# Side-chain swaps in a nanobody against a PIN domain-containing protein

The target is a PIN domain-containing protein from Pleurocapsales, or possibly one domain of it: MKYLLDTHSLLWAVFEPDKLSTKAQKIISDQNNIICVSLISLWEISIKQNIGRLDIPKGFFEVVREGGFEMLSLTIPQIQQYRTLPLHHRDPFDRILVVQARQQKLILITRDSEISKYDVKIVKA

The starting nanobody (VHH) is: QVQLVESGGGLVQAGGSLRLSCAASGFTSSIITMGWYRQAPGKEREFVAAIVRESGITYYADSVKGRFTISRDNAKNTVYLQMNSLKPEDTAVYYCAVRLGVILFSVDAMDYWGQGTQVTVSS

Here is the predicted structure of the unmutated complex.
Amino acid sequence: MKYLLDTHSLLWAVFEPDKLSTKAQKIISDQNNIICVSLISLWEISIKQNIGRLDIPKGFFEVVREGGFEMLSLTIPQIQQYRTLPLHHRDPFDRILVVQARQQKLILITRDSEISKYDVKIVKA
Amino acid sequence: QVQLVESGGGLVQAGGSLRLSCAASGFTSSIITMGWYRQAPGKEREFVAAIVRESGITYYADSVKGRFTISRDNAKNTVYLQMNSLKPEDTAVYYCAVRLGVILFSVDAMDYWGQGTQVTVSS
Repeated sequence: MKYLLDTHSLLWAVFEPDKLSTKAQKIISDQNNIICVSLISLWEISIKQNIGRLDIPKGFFEVVREGGFEMLSLTIPQIQQYRTLPLHHRDPFDRILVVQARQQKLILITRDSEISKYDVKIVKA
Repeated sequence: QVQLVESGGGLVQAGGSLRLSCAASGFTSSIITMGWYRQAPGKEREFVAAIVRESGITYYADSVKGRFTISRDNAKNTVYLQMNSLKPEDTAVYYCAVRLGVILFSVDAMDYWGQGTQVTVSS
């Protein structure tokens, strides 16, 4: 099965795995699953570091790159689909992750209950 | 066959030091991380330290930061744990473990375990 971590779930997986639900931990640890990380999440983290809202240890981006994740880039079709996404959620980073998960048929790992309003499969983080 | 062989455990007085080694062999898939975990009597196994094999970036449990140092020798497929300023609460069986999947340091995420080496710190 293919899964997509949202930004908070990625941070928890790398730094605070005990904060992930038992189900999410089991899914992420299973080698038969493909765990995806979007470059959009890395960009959001970089923005939060720039504005002082997030303190991340040095080398985090190298850890993610080398961490066995499948990295997802943003595509033009995804940008085009974004404009038609209903406004259940206002965070542009989370909204683009929903688009990526729908287009690539990924199960989104998230704790955000607003995401369940979209036509996307979720696992609670 | 896949093997993880720990060595370097023993009895030491509080404030002393030990160096643990773990040699990995028989792996056909790439090792993503190598790490050390410990289990004290009556307690659950817990994370101590890990190293990303390729980059050498390290992680530590809060309880050992500043006292323990993990390192690796990729040519020998070996990971080390230098344990300084040892305390009686560090007494445990120390296990080497490897992760072949995505980075996750929880006990349940580890793919292979060594047999463990006893570390006993007397007061």

The site is largely helical. The binder's CDR2 meets target Val14, Phe15, Val63 and Glu66, while CDR3 reaches target Ala13, Ile28, Ser29, Gln31 and the stretch from Gly67 to Phe69. Numbering is sequential along each chain and follows no antibody scheme.

Every structure and binding outcome here is a computational prediction, not a measurement. Each variant swaps binder residues in the best design so far.

## Phenylalanine in place of Val52, glycine in place of Ser55, threonine in place of Ile103

Predicted affinity with these swaps is compromised. Originally, Val52 grazes target Val63 and Glu66, Ser55 hydrogen-bonds to Glu66, and Ile103 lies against target Val63 and Gly67. The variant has no reliable bound structure. Removing the serine hydroxyl or shrinking a hydrophobic side chain could be costly, but neither effect is isolated.

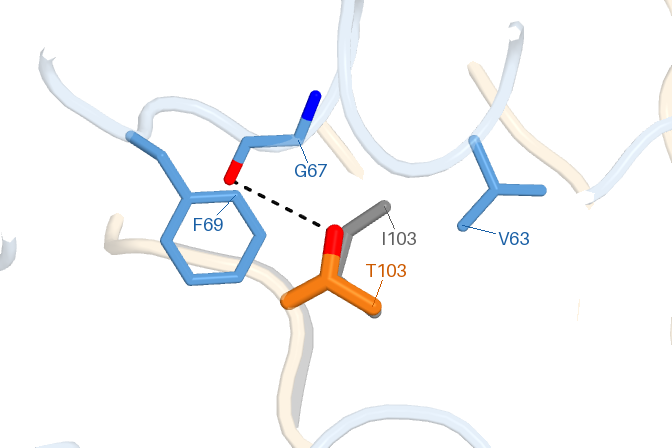
Threonine in place of Ile103 beside target Val63, Gly67 and Phe69, with the old side chain gray, the new one orange and target residues blue. In every panel, a dashed line is a polar contact in that particular model; the discussion ignores those that don't recur across predictions.

## Tyrosine in place of Asp111

Once this swap enters the starting design, the modelled interaction weakens greatly. Asp111, in CDR3, hydrogen-bonds to target Gln31. The variant cannot be placed confidently, but a bulky ring plausibly fails to reproduce the short carboxylate's bond.

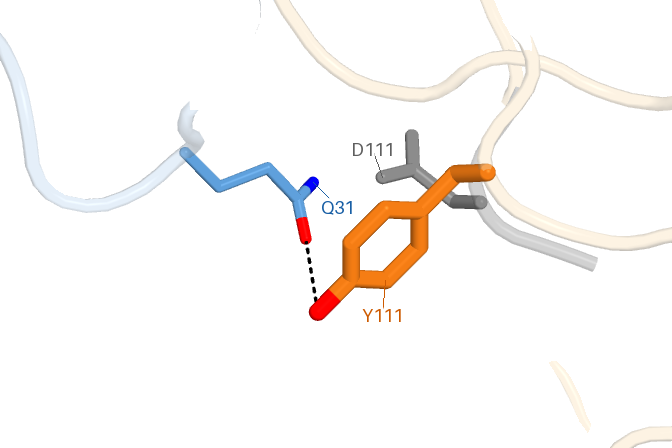
Tyrosine in place of Asp111, with target Gln31.

## Isoleucine in place of Arg99

Predicted binding deteriorates after this CDR3 swap. Arg99 hydrogen-bonds to the target backbone at Ile28 and Ser29. An isoleucine side chain cannot donate such bonds, a likely explanation, although the variant's own contacts are uncertain.

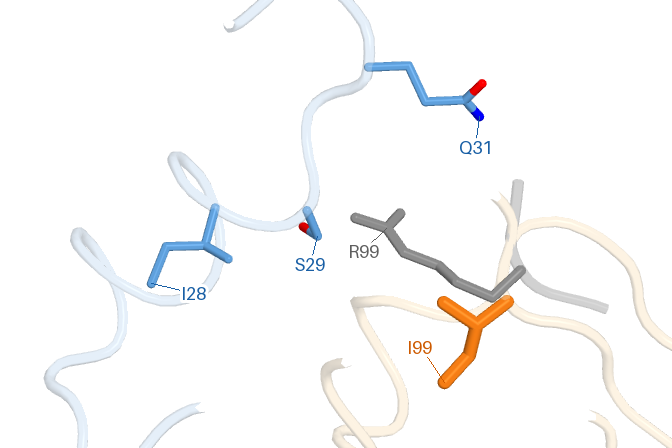
Isoleucine in place of Arg99, with target Ile28, Ser29 and Gln31.

## Phenylalanine in place of Tyr59 and Leu104, tyrosine in place of Phe105

Computed affinity is greatly improved, and this variant becomes the best design so far. In CDR2, Phe59 keeps the tyrosine's contacts with target Val14, Phe15 and Val63. In CDR3, Phe104 retains target Ala13 and Ile28, gives up Ser29, and adds Pro17, Leu20 and Gln25. Where Phe105 only brushes target Val14, Tyr105 rests on target Pro17 and hydrogen-bonds to the backbone of Phe15.

The larger side chain at 104 may fill a mostly nonpolar patch while the new hydroxyl anchors its edge, but no single swap can take the credit.

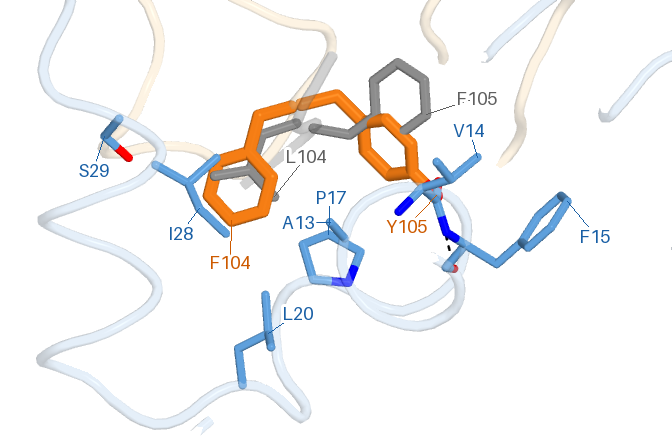
Phenylalanine in place of Leu104 and tyrosine in place of Phe105, with target Ala13, Phe15, Pro17, Leu20 and Ile28.

## Threonine in place of Phe104, glutamine in place of Ser106, leucine in place of Asp111

Once these CDR3 swaps are introduced, the predicted interaction weakens sharply. They remove the ring that covers target Pro17 and Leu20 and the carboxylate that bonds to target Gln31, and they enlarge a peripheral serine. No dependable complex emerges, and any of the three could contribute.

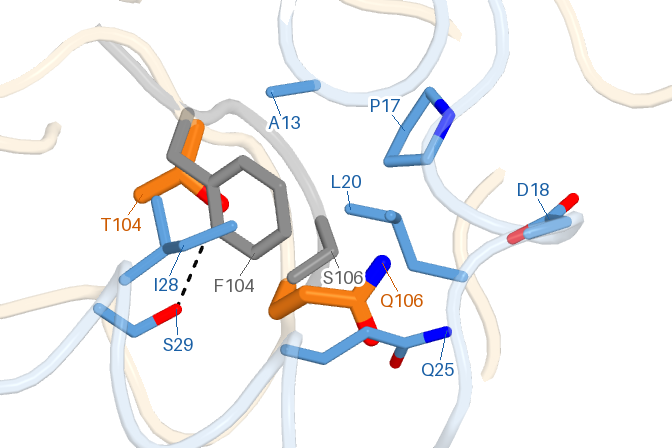
Threonine in place of Phe104 and glutamine in place of Ser106, with target Pro17, Leu20, Gln25 and Ile28.

## Tyrosine in place of Leu100

Modelled binding deteriorates greatly after this CDR3 swap. Leu100 only skims target Gln31, and the variant's position is unresolved, so the contacts do not explain the loss.

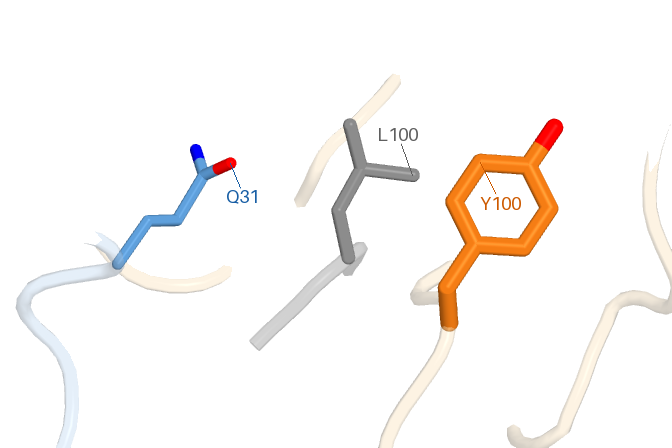
Tyrosine in place of Leu100, with target Gln31.

## Phenylalanine in place of Ile103

Predicted affinity is improved, and this CDR3 swap is carried forward. Both residues lie against target Val63 and Gly67 and form a backbone-to-backbone hydrogen bond with the latter. The ring reaches target Val14, whereas isoleucine touches Phe69. A broader nonpolar side chain probably bridges the target's two valines better.

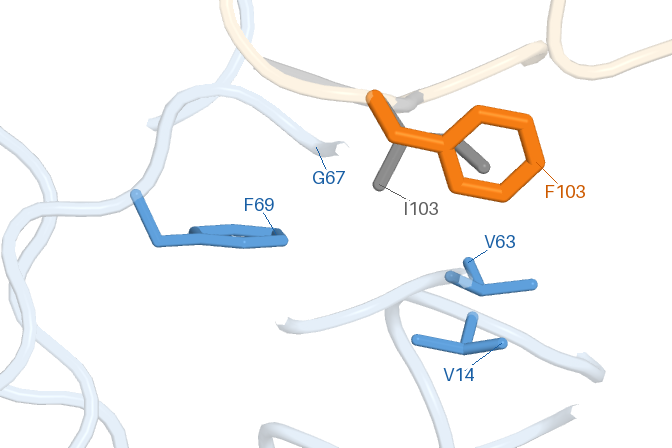
Phenylalanine in place of Ile103, with target Val14, Val63, Gly67 and Phe69.

## Arginine in place of Ile57, isoleucine in place of Phe103, proline in place of Tyr105

With these swaps, the computed interaction weakens greatly. No trustworthy arrangement is found. Isoleucine undoes the preceding gain, arginine puts a charge where Ile57 meets target Gly59 and Val63, and proline removes a tyrosine that now bonds to the target backbone at Val14 and Phe15. Their separate costs are unknown.

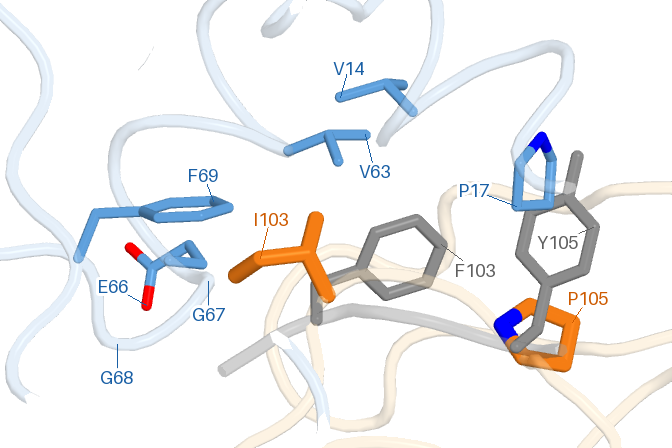
Isoleucine in place of Phe103 and proline in place of Tyr105, overlaid on the earlier pose, with target Val14, Pro17, Val63 and Gly67.

## Aspartate in place of Leu100

Predicted binding deteriorates steeply. Leucine's faint contact with target Gln31 again offers no explanation, and the variant has no credible placement. Since a large aromatic and a small acid both fare badly, leucine may help shape CDR3 itself.

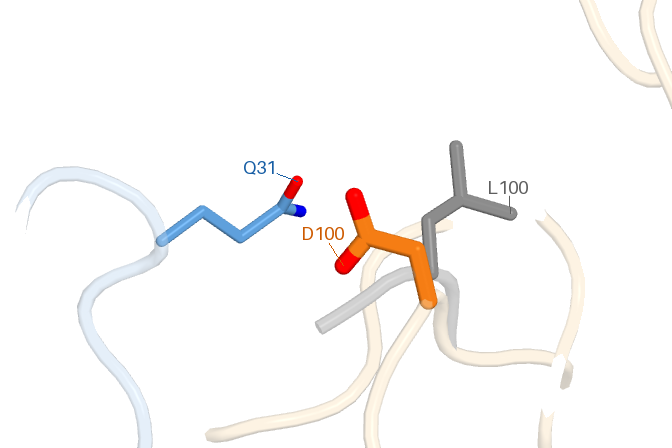
Aspartate in place of Leu100, overlaid on the earlier pose, with target Gln31.

## Glutamate in place of Ile57

Expected affinity with this CDR2 swap is severely compromised. Ile57 sits against target Gly59 and Val63, whereas glutamate keeps only Val63. A carboxylate probably suits this nonpolar spot poorly, and nearby target Glu62 may repel it.

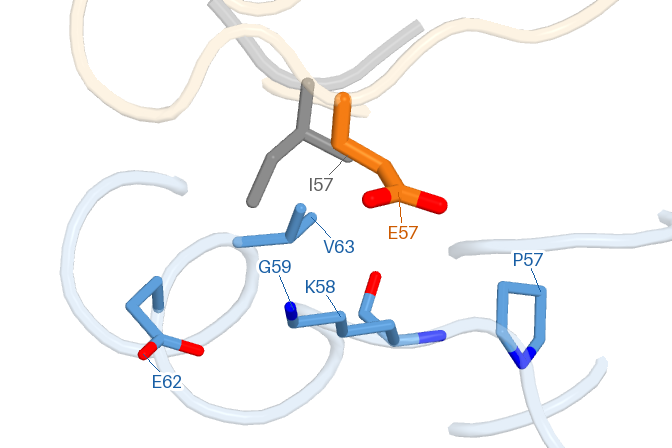
Glutamate in place of Ile57, with target Gly59, Glu62 and Val63.

## Proline in place of Ala109

Once proline enters CDR3 here, the modelled interaction weakens greatly. Ala109 rests against target Ser29, while proline's contacts cannot be assigned with confidence. Its ring may crowd the site or restrict the loop's backbone.

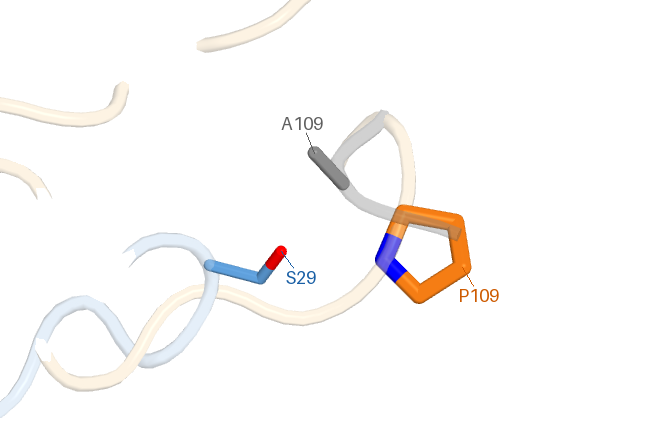
Proline in place of Ala109, overlaid on the earlier pose, with target Ser29.

## Glutamate in place of Asp111

Computed binding deteriorates sharply. Glutamate keeps the charge of the aspartate that bonds to target Gln31, yet yields no reliable complex. Together with the tyrosine result, this suggests that the position needs a short side chain and that charge alone is insufficient.

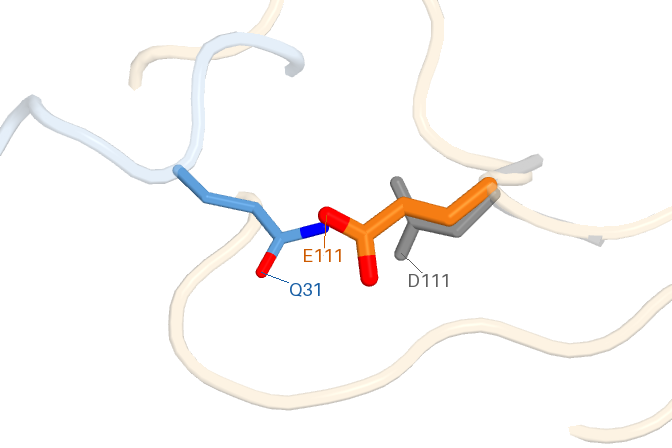
Glutamate in place of Asp111, overlaid on the earlier pose, with target Gln31.

## Asparagine in place of Phe104

Predicted affinity is heavily compromised. Phe104 covers target Ala13, Pro17, Leu20, Gln25 and Ile28, but asparagine merely grazes Pro17 and Ser29. Binder Tyr105 also loses its bond to the backbone of target Val14. The small amide apparently leaves the hydrophobic patch unfilled and its neighbor less well supported.

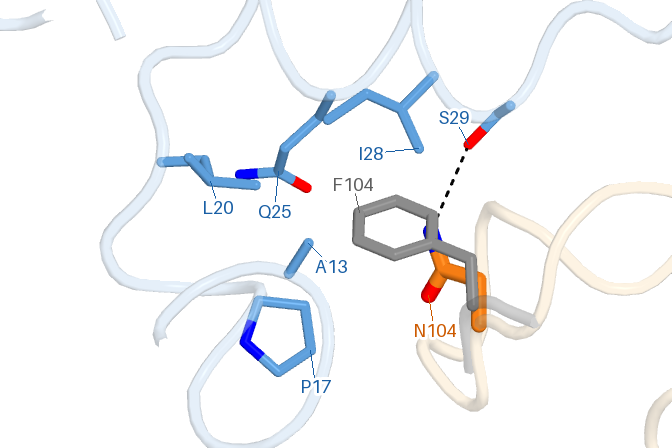
Asparagine in place of Phe104, with target Ala13, Pro17, Leu20, Gln25, Ile28 and Ser29.

## Arginine in place of Ser106

With this CDR3 swap, the predicted interaction weakens greatly. Ser106 lightly touches target Pro17, Gln25 and Ser29. Arginine may be too long for the space, but without a dependable structure this remains conjecture.

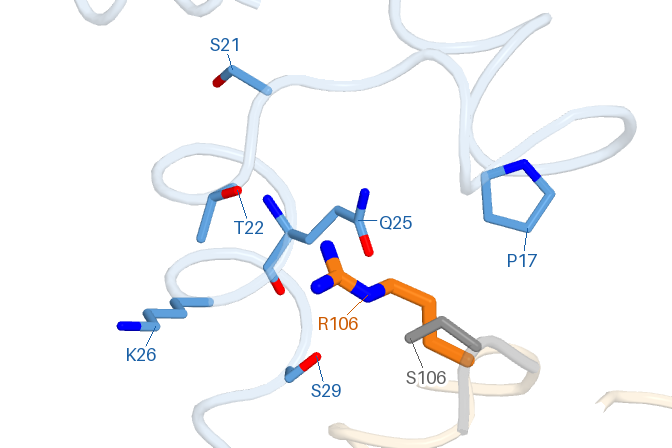
Arginine in place of Ser106, overlaid on the earlier pose, with target Pro17, Gln25, Lys26 and Ser29.

## Threonine in place of Val52

Modelled binding improves, and this CDR2 swap is kept. Val52 leans on target Val63, whereas threonine lies against target Glu66 and hydrogen-bonds to it. Nearby, binder Glu54 gains a backbone hydrogen bond with that glutamate, binder Ser55 regains a bond to it, and binder Ile57 reaches target Glu62. Threonine adds a hydroxyl with little change in size, which seems to organize the loop around the carboxylate.

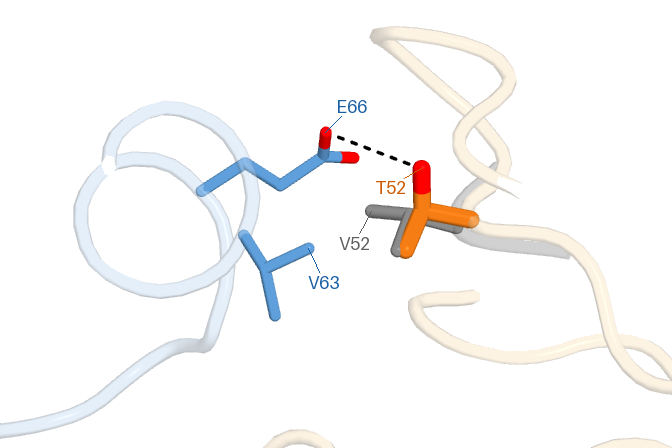
Threonine in place of Val52, with target Val63 and Glu66.

## The design with Thr52, Phe59, Phe103, Phe104 and Tyr105

The best design overall has a confidently modelled interface and is predicted to bind far better than the start: QVQLVESGGGLVQAGGSLRLSCAASGFTSSIITMGWYRQAPGKEREFVAAITRESGITFYADSVKGRFTISRDNAKNTVYLQMNSLKPEDTAVYYCAVRLGVFFYSVDAMDYWGQGTQVTVSS

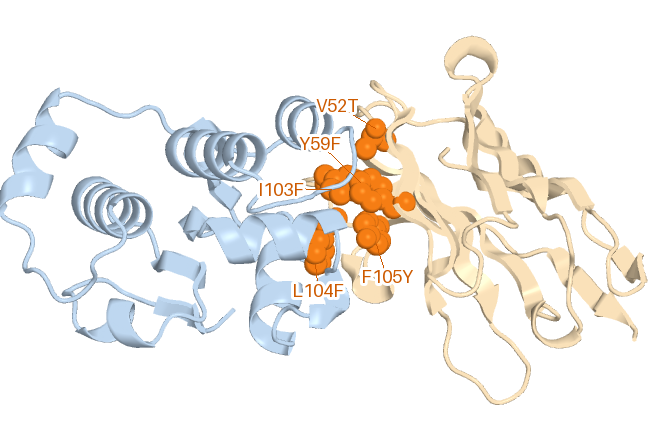
The final complex, with the target pale blue, the binder pale orange and side chains that differ from the start as orange spheres.

The predictions favor a hydrophobic center edged by hydrogen bonds. Binder position 103 suits an aromatic ring across target Val14 and Val63, and position 104 suits another over target Ala13, Pro17, Leu20 and Ile28. Binder Ile57, Phe59 and Val102 extend this nonpolar surface, although Val102 is never varied and Phe59 is never tested alone.

Around the edge, the models favor small hydroxyl residues at binder positions 52 and 55 facing target Glu66, arginine at 99 and tyrosine at 105 bonding to the target backbone, and aspartate at 111 meeting target Gln31. The evidence for 55 and 105 comes only from contacts and combined swaps.

In the binder, the predictions argue against a charge at 57, a small polar residue at 104, larger residues at 106 or 111, and proline at 109. They also favor keeping Leu100, even though it scarcely meets the target.